# Mutations in an antibody Fv against bacterial pantothenate synthetase

The target is a bacterial pantothenate synthetase, or possibly one domain of it: MRMLLNIRIPNEPFNALVRDGTAGQVVGQILEEIKPEAVYFTEQNGRRGAVLVVDIDSASSIPALAEPWFLKFNADCEVRIAMLPEDLMKAGLDKLGAKWK

The starting Fv has these variable domains: VH: QVQLVESGGGVVRPGRSLRLSCAASGFTFSSYEMNWVRQAPGKGLEWVAYIRAYSGEKYYRDSVKGRFTISRDDSKNTLYLQMNSLRTEDTAVYYCARSNYTPYMIFMRPDDKEVWGLGTTVTVSS VL: DIVMTQSPLSLSVTPGEPASISCRSSQSVSNWMALSLLDWYLQKPGHSPQLLIYLAALRESGVPDRFSGSGSGTEYTLKISRVEAEDVGVYYCMQNLEESRTFGQGTKLEIK

Folding the sequences together gives this model.
Amino acid sequence: MRMLLNIRIPNEPFNALVRDGTAGQVVGQILEEIKPEAVYFTEQNGRRGAVLVVDIDSASSIPALAEPWFLKFNADCEVRIAMLPEDLMKAGLDKLGAKWK
Amino acid sequence: QVQLVESGGGVVRPGRSLRLSCAASGFTFSSYEMNWVRQAPGKGLEWVAYIRAYSGEKYYRDSVKGRFTISRDDSKNTLYLQMNSLRTEDTAVYYCARSNYTPYMIFMRPDDKEVWGLGTTVTVSS
Amino acid sequence: DIVMTQSPLSLSVTPGEPASISCRSSQSVSNWMALSLLDWYLQKPGHSPQLLIYLAALRESGVPDRFSGSGSGTEYTLKISRVEAEDVGVYYCMQNLEESRTFGQGTKLEIK
């Protein structure tokens, strides 16, 4: 099941890690550990952020994906289900549309 | 399997044109930034041009700017390099490559690894 | 353009011994997330280049763990803990930060 992990990073402690020269190392360690399908760096309400695409087998996998961002960066994390086009095709929208006319 | 196959190289005189093609298969071509890299005989690697996914924004090394045009046709899974006003210093093996990341985005699955073609040889001589 | 300078340009190593290659950039190659956009490539004789290390320290899929990358700011190092015969070739660093992507000059690694 694909999910989007939406991360918003407050300026501190991130700025402290930038001043130490270690911020990039910490981000890289997290990415190497959780091995997302993809990462997109984006601004989030005037803050540093990212959207991670993750493929998980169960909801019990979610804490392992979010906790590094909570603990290392005091980040906000939002989780959303993501569907591929083929997921929608399997849903049978034409049949549902006929049923609920 | 991911595959990149270059074609269109050859021997030409200075001032002539060539068009290189790179046929891509085994992946969603439209999602990836694509590159041309060249290597002159006995020399190092030299980045020639790249084109972003989606926006199609293009970037060139200074020595080819105005003479070369990179383009992509996502419906045909094909990358192109139009090379005009060829010079002897353009003689090289030209490689097509798929990037796994940009300054803004990283693809981290094993199947998203960076892939290079085998190259096509361009010789510009009089 | 960001100039990438490698050292040494040639290296001769006894099998089983370590090797180290340096790369210096003319300016920082870190993005706004402080990740270093510095890659290491190997071109084996007669082959296309292959990516070994990206983001300064991440190994590409299938690359042996005897290869490691480190560094920040303007100075980066590729290390091979135990050189093997298959490691022969030319190693390049490359910055992927700016619109002008640039390689170092290359470091030829040979076996003694």

HC and LC mark the binder's heavy and light chains, each numbered sequentially rather than by an antibody scheme. All structures and binding effects here are inferred by computation, not observed.

The site combines a strand, roughly target Glu37 to Glu43, with a neighboring helix, roughly Ala23 to Glu32. CDR-H3 lies along the strand and makes backbone hydrogen bonds to target Glu37, Val39 and Phe41. CDR-L1 gathers around Phe41 and reaches the helix, where CDR-L2 also touches.

Each candidate is built on and compared with the parent sequence, meaning the best design so far.

## HC Phe107 to Arg

HC Phe107, in CDR-H3, rests against target Ala38. In the Arg variant, the predicted interaction is stronger, and this candidate becomes the parent sequence.

The arginine only grazes target Glu37, while LC Trp32 gains contact with target Gly49. A positive charge may suit the neighborhood of the glutamate, though so light a contact hardly explains the gain.

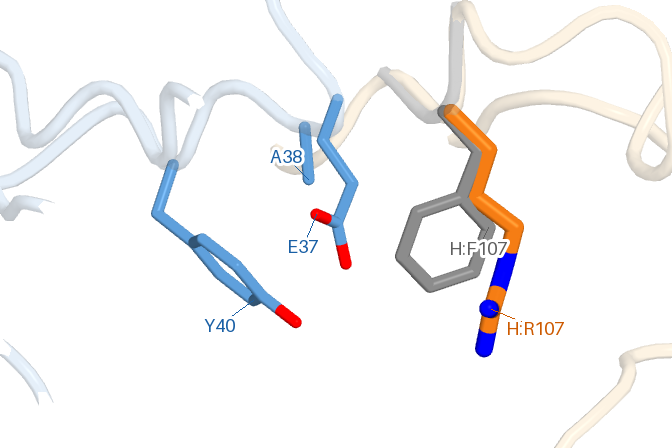
HC Phe107 to Arg, with the old side chain in gray, the new one in orange, and target Glu37, Ala38 and Tyr40 in blue. The close-ups each come from a single predicted structure, whose polar contacts are dashed; the text goes by what most predictions agree on, which may be fewer bonds.

## HC Tyr104 to Arg

HC Tyr104 hydrogen-bonds to target Phe41, backbone to backbone. With Arg here, the binder is predicted to bind more weakly than the parent sequence, so Tyr stays.

This candidate cannot be placed reliably on the target. Arginine could make the same backbone bond, so its charge or flexibility may be the difficulty.

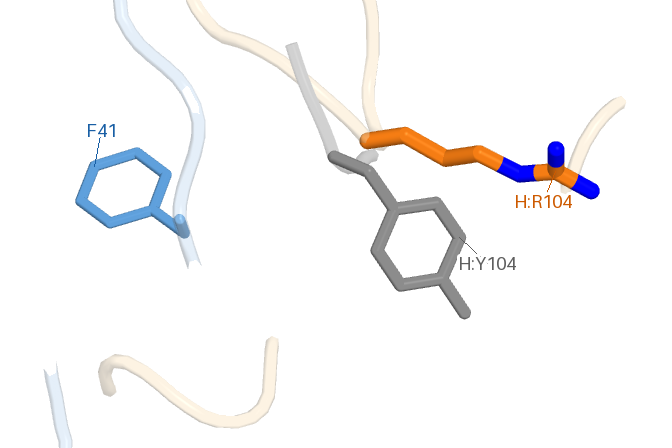
HC Tyr104 to Arg, beside target Phe41.

## HC Tyr104 to Trp

This mutation puts a larger ring on the residue that pairs with target Phe41. It seems that Trp is inconsequential for predicted binding, and the parent sequence is unchanged.

The backbone bond persists, and LC Met33 picks up target Ile9. Since HC position 104 binds through its main chain, extra aromatic surface probably has little to do.

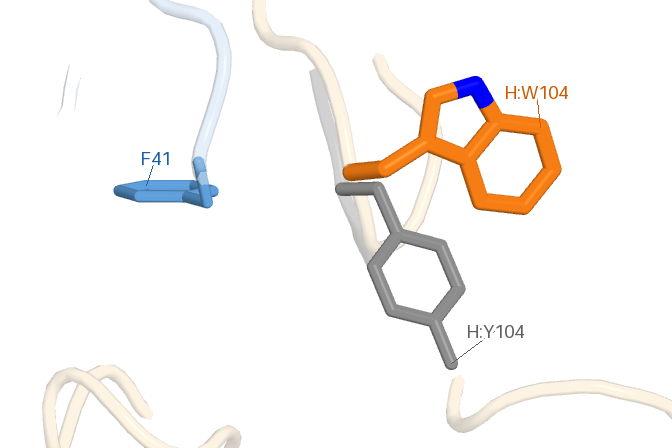
HC Tyr104 to Trp, beside target Phe41.

## HC Arg109 to Lys

HC Arg109 lies against target Glu37 and forms a salt bridge with it, but also sits near the like charge of target Arg2. In the Lys variant, the modelled interaction is preserved, and Arg is retained.

Lysine keeps both neighbors but loses the salt bridge, which suggests that the bridge contributes little.

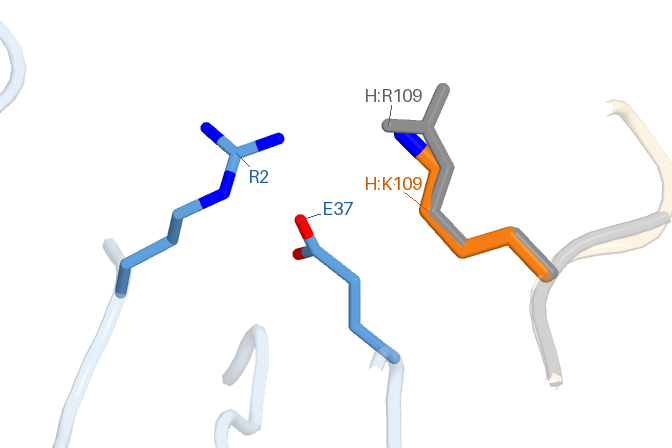
HC Arg109 to Lys, with target Arg2 and Glu37.

## LC Leu35 to Asn

LC Leu35, in CDR-L1, sits between helix and strand, touching target Gly24, Val27 and Phe41. The Asn candidate is predicted to bind far more weakly than the parent sequence and is dropped.

No dependable structure of the complex emerges. Asparagine is close to leucine in size, so the likely cost is placing a polar amide among nonpolar groups that cannot replace its bonds to water.

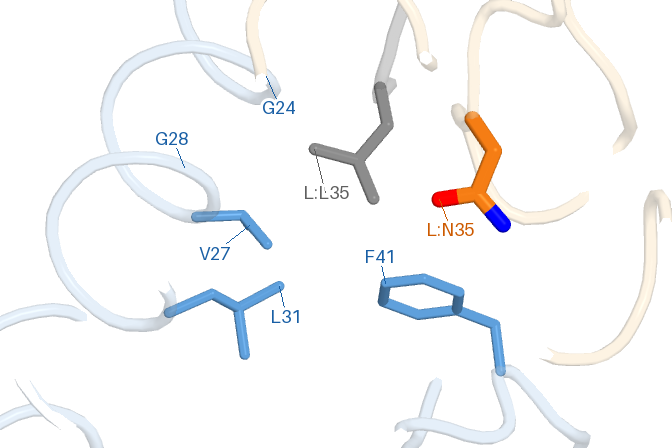
LC Leu35 to Asn, among target Gly24, Val27, Gly28, Leu31 and Phe41.

## HC Pro103 to Ala

HC Pro103 only brushes target Phe41. Placed in the parent sequence, Ala appears to make no real difference to computed binding, and it is not carried forward.

Alanine's contact is just as marginal. The loop apparently does not depend on the backbone restraint of the proline ring.

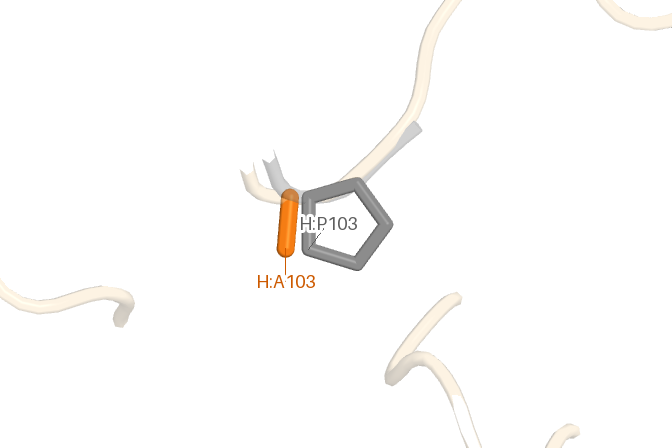
HC Pro103 to Ala, with no target residue near enough to draw.

## HC Ser55 to Thr and HC Tyr104 to Asn

HC Ser55, in CDR-H2, has no persistent target contact, while HC Tyr104 has its backbone bond to target Phe41. In the double variant, predicted binding is about the same, and neither mutation is kept.

HC Thr55 also stays out of the interface, HC Asn104 maintains the bond, and LC Arg59 gains a salt bridge to target Glu32. Unless the mutations offset each other, HC position 104 does not need a ring.

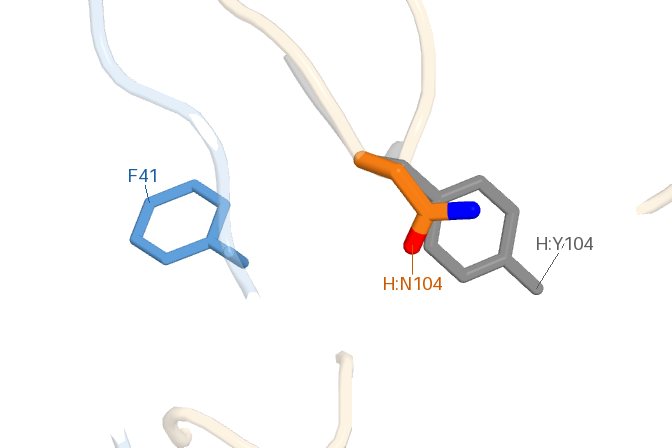
HC Tyr104 to Asn, beside target Phe41.

## HC Met108 to Ala

HC Met108 lays its side chain against target Leu31 and Pro36, while its backbone pairs with that of Glu37. The Ala binder is expected to bind far more weakly than the parent sequence, so Met stays.

Its position on the target is uncertain. A methyl group presumably cannot fill the hydrophobic space between the helix and the start of the strand, leaving this end of CDR-H3 poorly anchored.

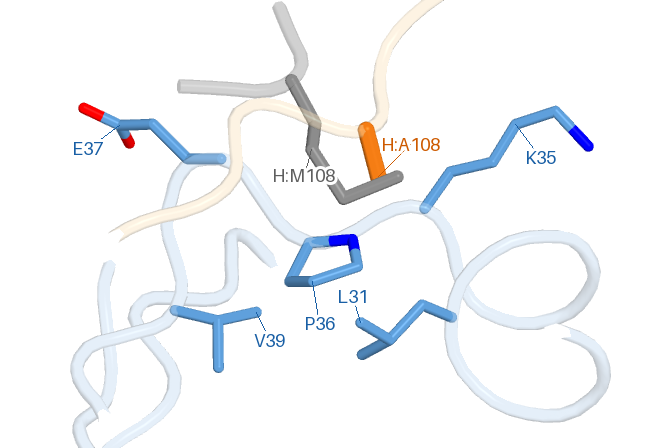
HC Met108 to Ala, among target Leu31, Lys35, Pro36, Glu37 and Val39.

## LC Leu35 to Phe and LC Ala57 to Lys

LC Leu35 contacts target Gly24, Val27 and Phe41, whereas LC Ala57, in CDR-L2, makes no lasting contact. Together, Phe and Lys seem strongly unfavorable to predicted binding, and both are discarded.

There is no trustworthy pose to inspect. A rigid ring may fit poorly in leucine's place, or a charge may be unwelcome against the helix, but this candidate cannot separate the two.

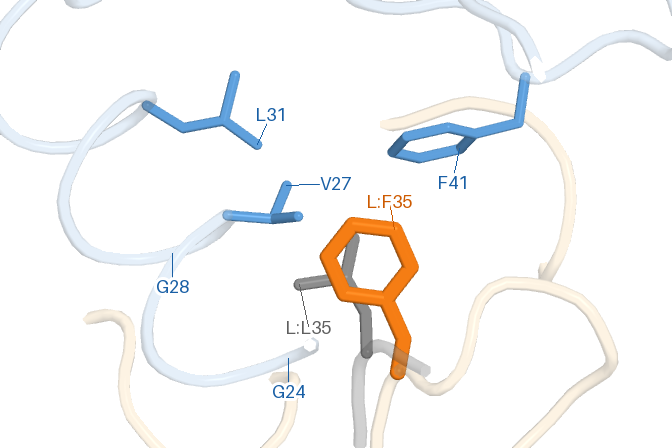
LC Leu35 to Phe, among target Gly24, Val27, Gly28, Leu31 and Phe41.

## HC Tyr104 to Leu and HC Met108 to Lys

HC Tyr104 and HC Met108 bond to the target backbone at Phe41 and Glu37 respectively, and the methionine also touches target Leu31 and Pro36. In this variant, the computed interaction is greatly weakened, and the parent sequence stands.

The complex cannot be modelled with confidence. Lysine is the likelier cause, since it brings charge to a hydrophobic contact, but the leucine is not tested alone and may contribute.

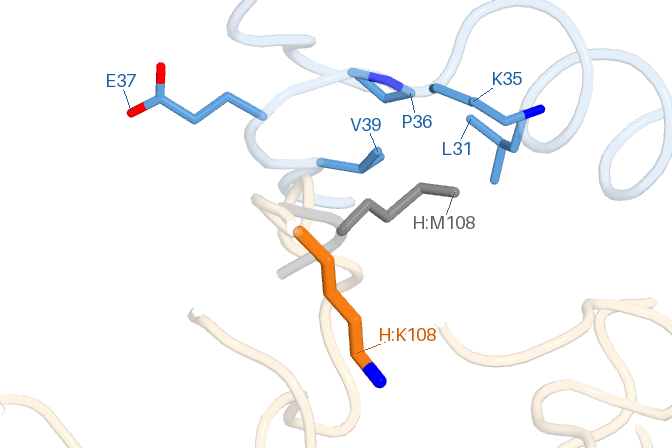
HC Met108 to Lys, laid onto the parent's pose, with target Leu31, Lys35, Pro36, Glu37 and Val39.

## LC Ala57 to Met

LC Ala57 is near the target helix without steadily touching it. With Met here, the binder is predicted to bind more strongly, and it becomes the parent sequence.

Methionine reaches target Gln25, Gly28 and Gln29, and LC Arg59 forms a salt bridge to target Glu32. Glycine leaves an open patch on a helix, which a long, flexible, uncharged side chain can cover. That packing is the more plausible source of the gain, since the same salt bridge appears in an earlier candidate without benefit.

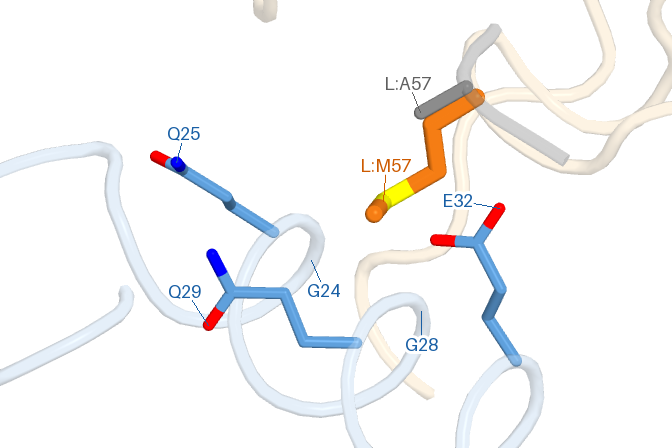
LC Ala57 to Met, with target Gly24, Gln25, Gly28, Gln29 and Glu32.

## HC Arg109 to Lys

In the current parent sequence, HC Arg109 touches target Glu37 and lies near Arg2, but makes no salt bridge. Lys again appears neutral for predicted binding and is not adopted.

The contacts are unchanged, so the two basic residues look interchangeable here.

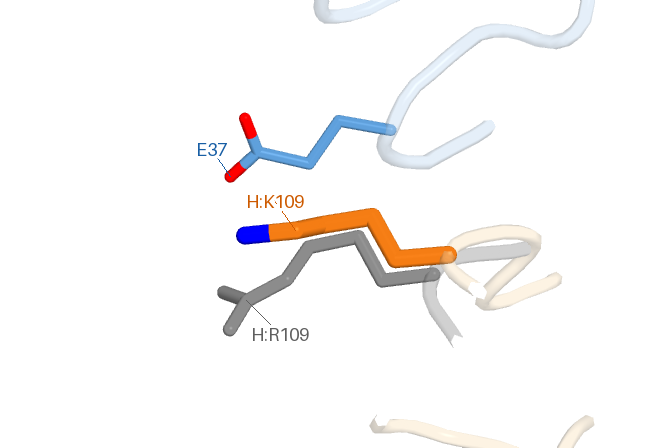
HC Arg109 to Lys, beside target Glu37.

## LC Leu35 to Trp

LC Leu35 now rests on target Val27 and Phe41. In the Trp variant, the modelled interaction is weakened, so Leu remains.

The indole keeps those contacts and adds target Gly28 and Leu31, and LC Arg59 gains a backbone hydrogen bond with target Glu32. However, LC Trp32 loses its backbone hydrogen bond with target Arg48, and LC Ala34 leaves target Ala23. The bulky ring probably displaces the rest of CDR-L1, costing more than its own contacts return.

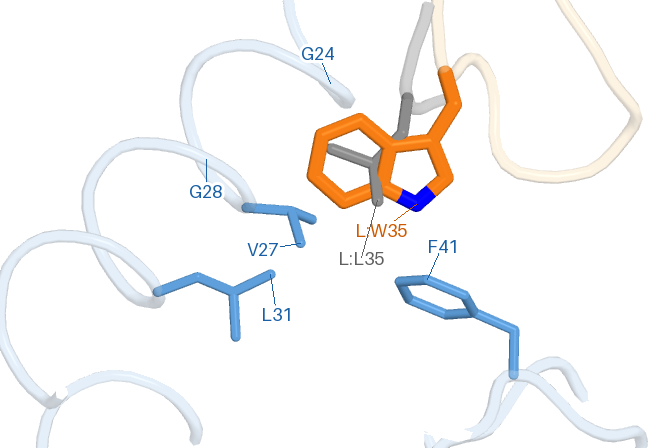
LC Leu35 to Trp, among target Gly24, Val27, Gly28, Leu31 and Phe41.

## LC Trp32 to Phe and LC Leu38 to Val

LC Trp32 spreads over target Phe41, Thr42, Glu43 and Arg48, with a backbone hydrogen bond to the last. LC Leu38 has no consistent target contact. This binder is predicted to bind more strongly than the parent sequence, and both mutations are carried forward.

LC Phe32 gives up only Glu43, and LC Val38 stays off the target. Nearby, LC Met33 gains target Phe14 and LC Leu35 regains target Gly24. The smaller residues may let CDR-L1 settle more closely, although neither can be credited alone.

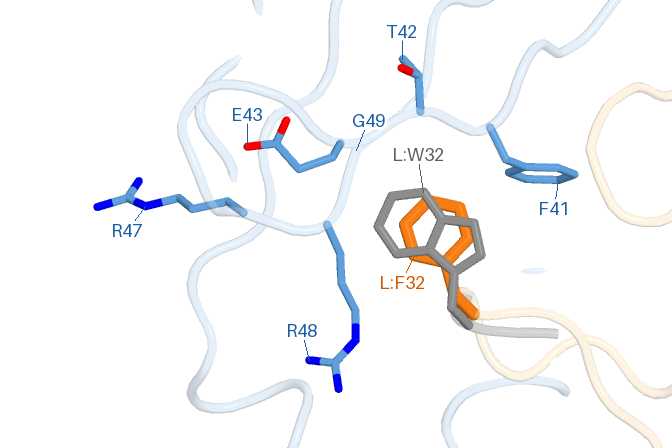
LC Trp32 to Phe, with target Phe41, Thr42, Glu43, Arg47, Arg48 and Gly49.

## HC Met108 to Ile

HC Met108 still spans target Leu31 and Pro36 and pairs with the Glu37 backbone. It seems that Ile, placed in the parent sequence, is unfavorable to predicted binding, so Met is kept.

Isoleucine holds Pro36 and the backbone bond but loses Leu31. Being shorter and beta-branched, it probably cannot reach the helix, so hydrophobicity alone appears insufficient.

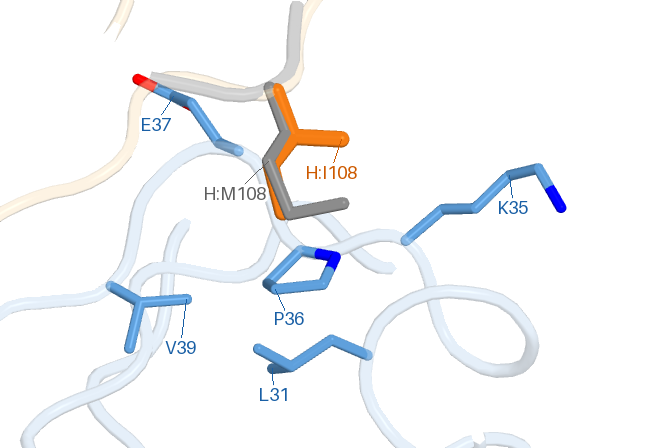
HC Met108 to Ile, among target Leu31, Lys35, Pro36, Glu37 and Val39.

## The resulting Fv and the target's preferences

The best design overall is: VH: QVQLVESGGGVVRPGRSLRLSCAASGFTFSSYEMNWVRQAPGKGLEWVAYIRAYSGEKYYRDSVKGRFTISRDDSKNTLYLQMNSLRTEDTAVYYCARSNYTPYMIRMRPDDKEVWGLGTTVTVSS VL: DIVMTQSPLSLSVTPGEPASISCRSSQSVSNFMALSLVDWYLQKPGHSPQLLIYLAMLRESGVPDRFSGSGSGTEYTLKISRVEAEDVGVYYCMQNLEESRTFGQGTKLEIK

It carries HC Phe107 to Arg, LC Trp32 to Phe, LC Leu38 to Val and LC Ala57 to Met. Its predicted binding is far better than that of the starting Fv, and its interface is modelled with moderate confidence.

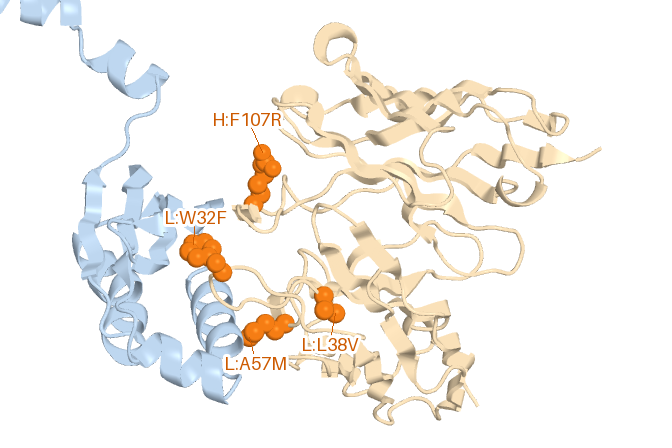
The whole final complex, with the target in pale blue, the binder in pale orange, and side chains that differ from the start as orange spheres.

The predictions favor a binder that pairs with the target strand through the backbones of HC residues 104, 106 and 108, and fills the space between strand and helix with well-fitted hydrophobic side chains. Of those tried, these are a long, unbranched Met at HC 108 and a medium-sized aliphatic Leu at LC 35. They also favor Met at LC 57 over target Gly28, Phe at LC 32 together with Val at LC 38, and Arg rather than Phe at HC 107.

There is more latitude at HC 103, at HC 109 between Arg and Lys, and at HC 104 among Tyr, Trp and probably Asn. The predictions argue against Arg at HC 104, a polar or oversized residue at LC 35, and a shorter or, probably, charged one at HC 108.